User: What surface does this minibinder cover on its target, a Roadblock/LC7 domain-containing protein from Aquificaceae?

Target sequence: MDMISYRLKEQELEEITKRLQEYKNSLLLDLVVLMDDGGRLVSFAPYVDSYKPIAQRVALVGAAVVGAVDQLEHVISSKKSMFFSGQEKNMYVHMLSHKFMLASVFNHKVPLGSVKLFKEKLSRELTTLLENALARGESRVVRFEDLAL

Starting binder: SSLLEIIEKIENYMGKGQKYETKEQVLSKGKEVFDKMVKDGFSNRSLEVLFSMIKLKIQELEN

Folding the sequences together gives this model.
Amino acid sequence: MDMISYRLKEQELEEITKRLQEYKNSLLLDLVVLMDDGGRLVSFAPYVDSYKPIAQRVALVGAAVVGAVDQLEHVISSKKSMFFSGQEKNMYVHMLSHKFMLASVFNHKVPLGSVKLFKEKLSRELTTLLENALARGESRVVRFEDLAL
Amino acid sequence: SSLLEIIEKIENYMGKGQKYETKEQVLSKGKEVFDKMVKDGFSNRSLEVLFSMIKLKIQELEN
């Protein structure tokens, strides 16, 4: 299914970013990334320019990995989430809805169980905002001029 | 097609291992790849993935 084009209002983006920052701070996470199923970066925390390249990379890779789990559904009955255990940091990526995904990057001192618990409230709050943006979206031909830097 | 497959196809169009020195070089190549992908019948989703990859390359140059 092709992606439905959507655009966030400035106030919606500000609210999303604020909630990502609050979630990040509540658990002392290193990075939080909100992305769609095409790897488009929606927002991230900490919301500063120096983090944008890594946030964009997390959005692309994270969405790709979660999307690939559909190919394993009949083997592991996944809920489209993945946990990556690194040497110094962990990453947990999960679906908020059928179109949006959240990635949380954190050091080993943050328990995964805490992330799973605290992401629930955030997911409900973000889903409402994002569904409103989707409802305003429309299918149309993508033009190169639609690239927004 | 999976997102990983789309990313790999785009990397092949843009030149695997290609290094860019300026934003203008990335945009010029990006436009070329966009036009090829449209001609080859790629979906809107694939074109949006291209946009995300262009943004990433430009952001890496600026940081």

Model: It covers the target's helical stretch from Lys52 to Ala64, the loop around Gly38, and the tail from Arg140 to Leu149. The binder's third helix makes most of the contacts, helped by the other two. All structures and binding effects here are computed, and none is measured.

User: With the starting binder as the baseline, take leucine 47 to tryptophan. The leucine rests against target Val142. Is this mutant an improvement or a regression?

Model: A predicted regression. The model cannot place it on the target with confidence, so there are no contacts to interpret. The large indole ring may not fit where leucine does.

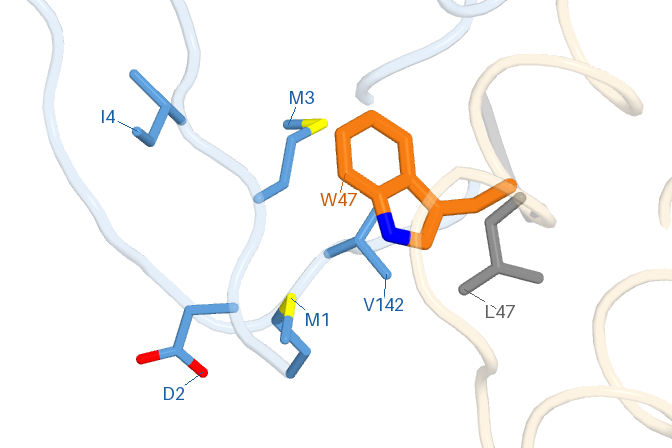
Leucine 47 to tryptophan near target Met3 and Val142, with the old side chain gray, the new one orange and target residues blue. Each close-up shows one of several predicted models, with close polar atoms joined by dashes; a bond that most other predictions lack is treated as absent in the text.

User: Leu4, in the binder's first helix, touches target Ala64. Is leucine 4 to proline likely to make it stickier?

Model: No, it is predicted to be less sticky, again with no reliable bound structure. Proline is shorter and restricts the backbone, so it could disturb both the contact and the helix.

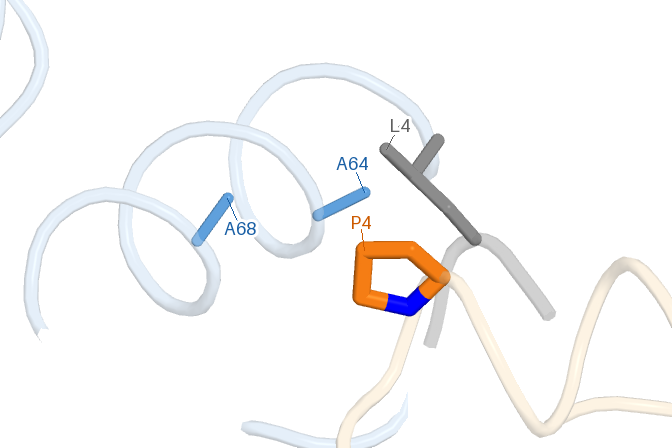
Leucine 4 to proline, with target Ala64 and Ala68.

User: Binder Arg45 touches target Met3 and hydrogen-bonds to the backbone of Asp37. Can I order arginine 45 to glutamine without losing binding?

Model: Yes, predicted binding holds steady. Glutamine only grazes target Asp37 and Gly38, and binder Glu48 loses its contact with target Met3, which suggests these interactions contribute little. The baseline keeps arginine.

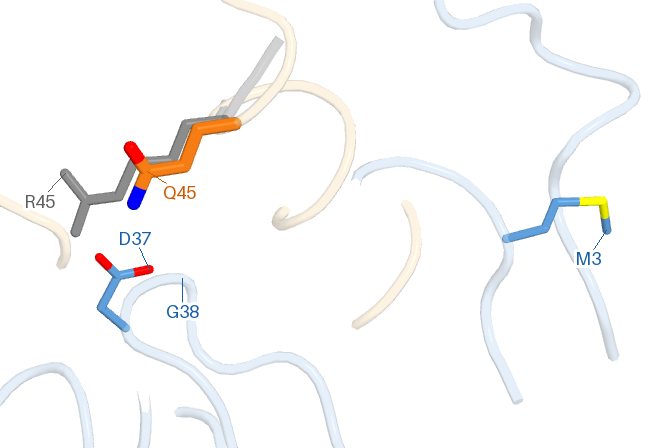
Arginine 45 to glutamine, with target Met3, Asp37 and Gly38.

User: Binder Phe51 lies against target Val142, Phe144, Asp146 and Leu147. Would phenylalanine 51 to leucine outcompete the baseline?

Model: Plausibly not; the predictions have them evenly matched. Leucine loses Val142 but keeps the rest, while contacts elsewhere shift. This largely hydrophobic patch apparently doesn't require an aromatic ring. The baseline is unchanged.

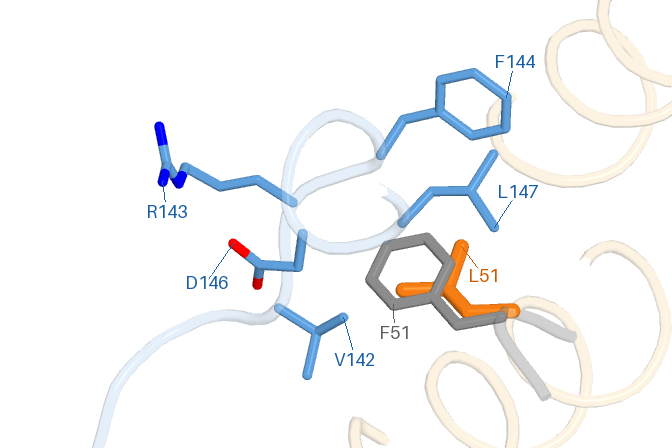
Phenylalanine 51 to leucine, with target Val142, Phe144, Asp146 and Leu147.

User: Binder Lys55 touches target Leu147 and Ala148, hydrogen-bonding to the latter's backbone. Does lysine 55 to arginine help or hurt binding?

Model: It is predicted to help, and this mutant becomes the baseline. Arginine lies against target Leu147 and bonds to its backbone. Binder Ser52 gains hydrogen bonds to the backbone of target Gly38 and Gly39, and binder Ile7 reaches target Leu60, though some other packing is lost. The new bonds may outweigh that loss and the arginine's closeness to the like-charged target Arg40.

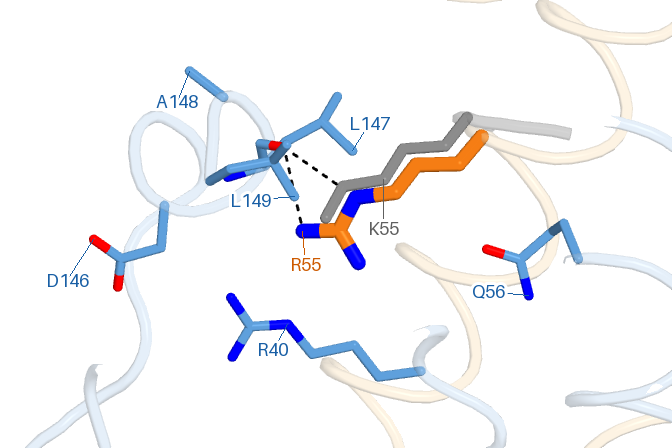
Lysine 55 to arginine, with target Arg40, Leu147 and Ala148.

User: Binder Ser52 now bonds to the backbone of target Gly38, Gly39 and Arg40. Should serine 52 to asparagine make it stickier?

Model: No, predicted binding is about the same, so serine stays. Asparagine keeps the bond to target Gly38 and sits against Gly39 and Arg40. Either small polar side chain seems to suit this exposed backbone.

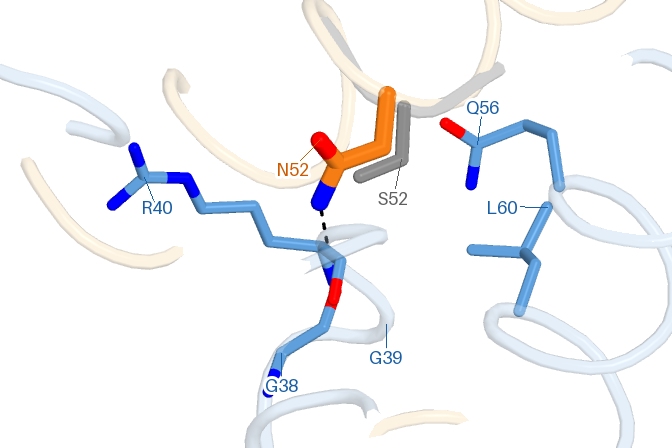
Serine 52 to asparagine, with target Gly38, Gly39 and Arg40.

User: Consider leucine 3 to phenylalanine, glutamate 48 to methionine and glutamate 60 to tyrosine together. On the target, the leucine touches Ala63 and Ala64, the first glutamate skims Gly38 and Val142, and the second forms a salt bridge with Arg57. Is that safe to order?

Model: No, binding is expected to drop. The phenylalanine adds target Gly38 and Leu60, and the methionine meets Met3 and Val142, but the tyrosine finds no lasting partner. Losing the salt bridge may be the cost, though the three changes can't be separated.

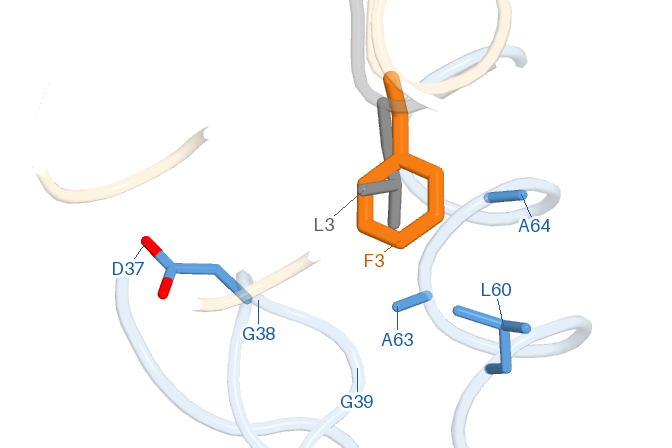
Leucine 3 to phenylalanine, with target Gly38, Leu60, Ala63 and Ala64.

User: What about isoleucine 7 to lysine, leucine 27 to glutamate and glutamate 60 to aspartate? The old residues respectively touch target Leu60, brush Phe144 and Leu147, and pair with Arg57. Would this mutant beat the baseline?

Model: No, it is predicted to lose. All three keep similar contacts, including the salt bridge, although binder Met53 comes away from target Leu60. Putting charges beside hydrophobic residues could be unfavorable, but no single change can be blamed.

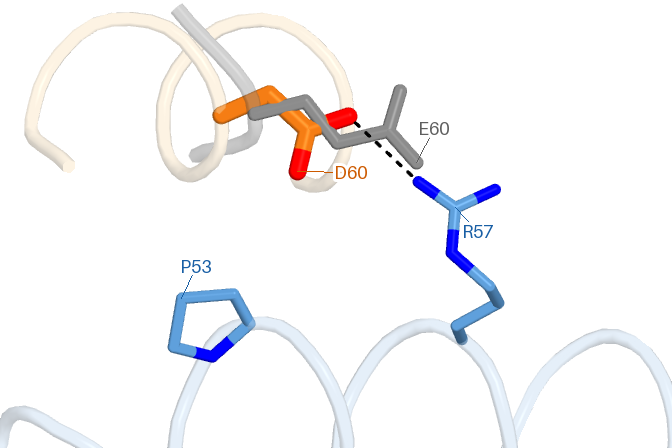
Glutamate 60 to aspartate, with target Pro53 and Arg57.

User: Binder Phe51 still covers target Val142, Phe144, Asp146 and Leu147. Is phenylalanine 51 to isoleucine a step forward or back?

Model: A step back in predicted binding. Isoleucine keeps only target Phe144 and Leu147, and binder Ser52 loses its bonds to the target loop. Since leucine is tolerated, shape probably matters: isoleucine branches next to the backbone and may fill the patch less well.

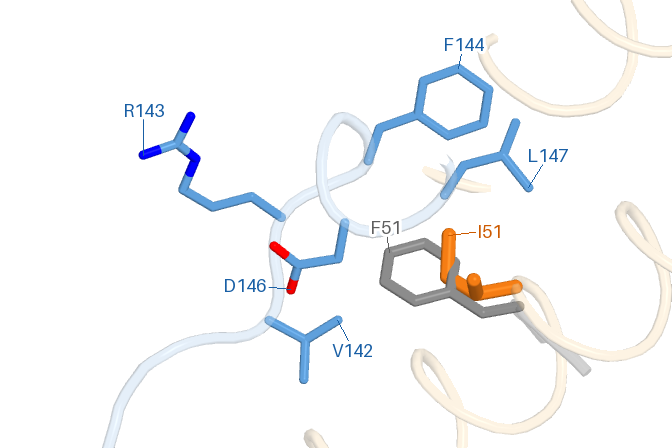
Phenylalanine 51 to isoleucine, with target Val142, Phe144, Asp146 and Leu147.

User: Binder Leu56 leans on target Gln56 and Arg57. Is leucine 56 to glutamine likely to tighten binding?

Model: No, the prediction is looser binding. Glutamine touches only target Arg57. Both target residues have nonpolar stems beneath their polar tips, which leucine probably covers better.

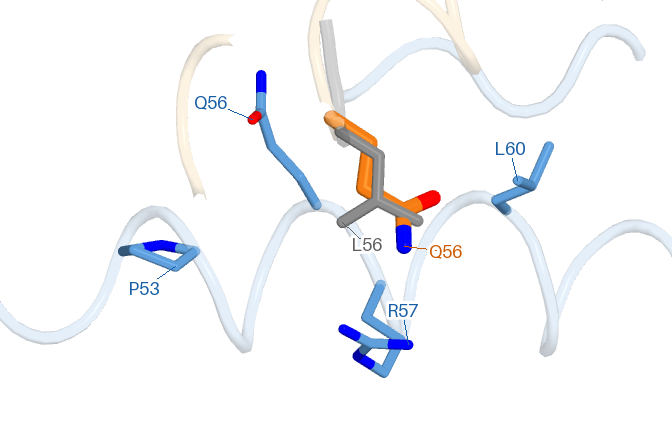
Leucine 56 to glutamine, with target Gln56 and Arg57.

User: Can I order phenylalanine 51 to alanine, at that same patch around target Phe144 and Leu147, and keep binding?

Model: No, predicted binding falls sharply, and no dependable complex emerges. A methyl group presumably leaves bare the surface that phenylalanine and leucine cover well and isoleucine covers partly.

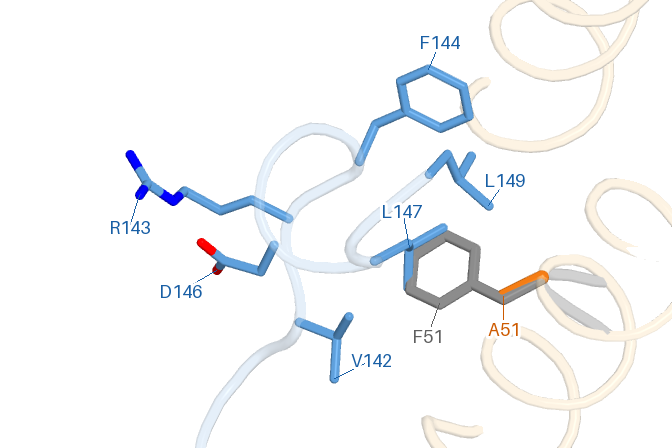
Phenylalanine 51 to alanine, with target Val142, Phe144 and Leu147.

User: Binder Asn44 bonds to the backbone of target Arg140 and touches Val142. Would asparagine 44 to aspartate win against the baseline?

Model: Plausibly not; they are predicted to tie, so asparagine stays. The similarly sized aspartate drops the hydrogen bond and contacts target Met3 and Val142, so that bond looks dispensable.

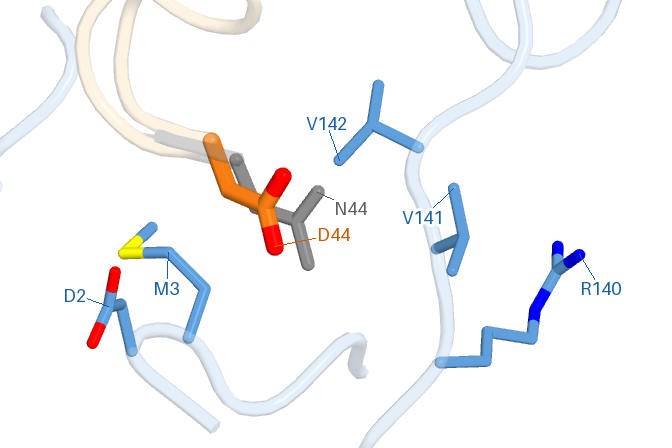
Asparagine 44 to aspartate, with target Met3, Arg140 and Val142.

User: Binder Glu48 only skims target Gly38 and Val142. Does glutamate 48 to valine improve binding or set it back?

Model: It sets predicted binding back. Valine touches target Met3, and binder Asn44 gains target Val141, so the contacts don't explain the loss. One possibility is that valine suits a helix less well than glutamate.

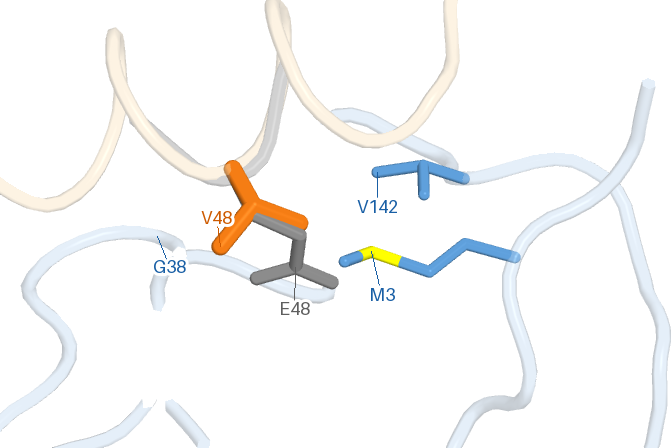
Glutamate 48 to valine, with target Met3, Gly38 and Val142.

User: Binder Gln59 sits against target Lys52 and Pro53. Would glutamine 59 to isoleucine be stickier?

Model: Yes, it is predicted to be, and it becomes the baseline. Isoleucine keeps both contacts and adds target Gln56. The proline ring and neighboring side-chain stems likely offer a nonpolar ledge that suits it better than an amide.

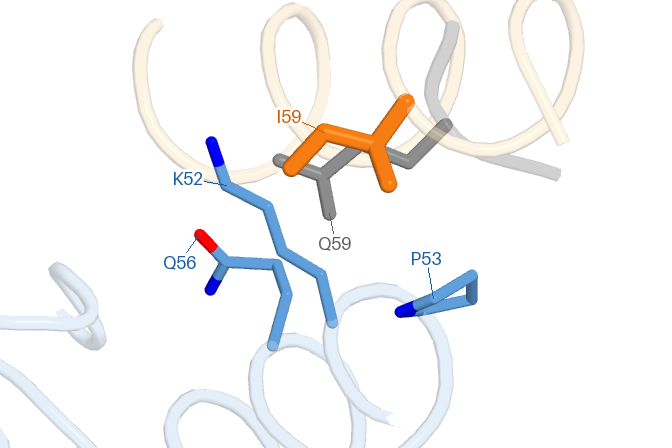
Glutamine 59 to isoleucine, with target Lys52, Pro53 and Gln56.

User: Take asparagine 44 to tyrosine, arginine 45 to asparagine and glutamate 48 to tryptophan. In this baseline the asparagine bonds to the backbone of target Arg140 and Val142, while the others lightly touch the area around target Met3 and Gly38. Can I order that without losing binding?

Model: No, a large loss is predicted. The tyrosine bonds to target Arg40, the new asparagine bonds to Asp37, and the tryptophan reaches Arg40 and Leu149. However, binder Ser52 loses its bonds to target Gly38 and Gly39, and binder Ile7 leaves target Leu60. The bulky rings may unseat the helix, though their separate effects are unknown.

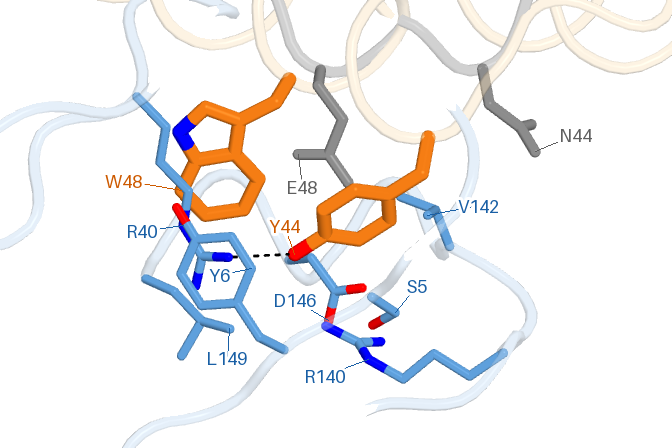
Asparagine 44 to tyrosine and glutamate 48 to tryptophan, with target Ser5, Arg40, Val142 and Leu149.

User: Now combine leucine 3 to isoleucine, phenylalanine 34 to tyrosine and phenylalanine 51 to leucine. The old residues respectively touch target Ala63 and Ala64; Val142, Arg143 and Phe144; and Val142, Phe144, Asp146 and Leu147. Would this mutant outcompete the baseline?

Model: Yes, the predictions suggest it would, so all three carry forward. Each keeps those contacts, and the tyrosine adds a hydrogen bond to the backbone of target Val142. Binder Arg45 also forms a salt bridge with target Asp37. The tyrosine's hydroxyl is a plausible contributor, since leucine at 51 alone is neutral in an earlier baseline, but nothing isolates it.

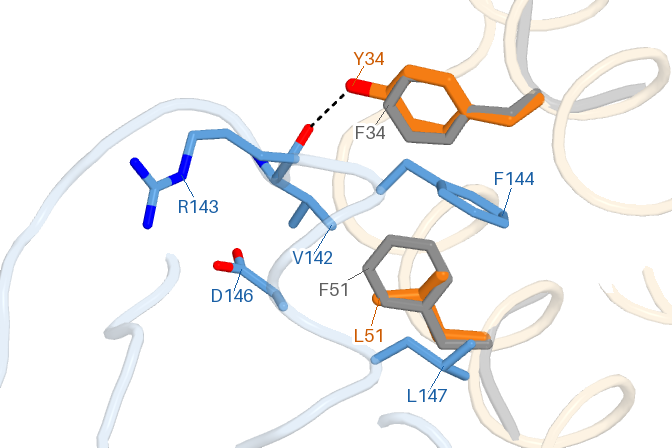
Phenylalanine 51 to leucine and phenylalanine 34 to tyrosine, with target Val142, Arg143, Phe144 and Leu147.

User: Which design is best overall?

Model: That last mutant, with Ile3, Tyr34, Leu51, Arg55 and Ile59. Its predicted binding is far better than the starting binder's, and its interface is modelled with confidence.

Its sequence is: SSILEIIEKIENYMGKGQKYETKEQVLSKGKEVYDKMVKDGFSNRSLEVLLSMIRLKIIELEN

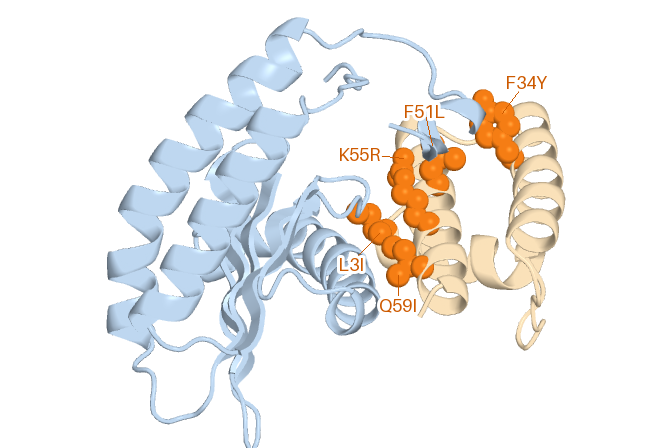
The final complex, with the target pale blue, the binder pale orange and the side chains that differ from the start as orange spheres.

User: So what does this target want from a binder?

Model: The predictions favor hydrophobic cover of the target's tail around Val142, Phe144 and Leu147, with leucine or phenylalanine at binder position 51 and leucine at 47. Along the target's helical stretch, they favor binder Leu4, Leu56 and Ile59.

They also favor polar groups that meet exposed target backbone: arginine at binder position 55 for Leu147, serine or asparagine at 52 for the Gly38 loop, and possibly tyrosine at 34 for Val142. Binder Glu60 pairing with target Arg57 looks worth keeping, while positions 44 and 45 tolerate modest polar swaps.

In the binder, they disfavor alanine or isoleucine at 51, tryptophan at 47, proline at 4, glutamine at 56 and valine at 48. Less certainly, because those changes come in groups, they argue against charges at 7 and 27 and bulky rings at 44 and 48.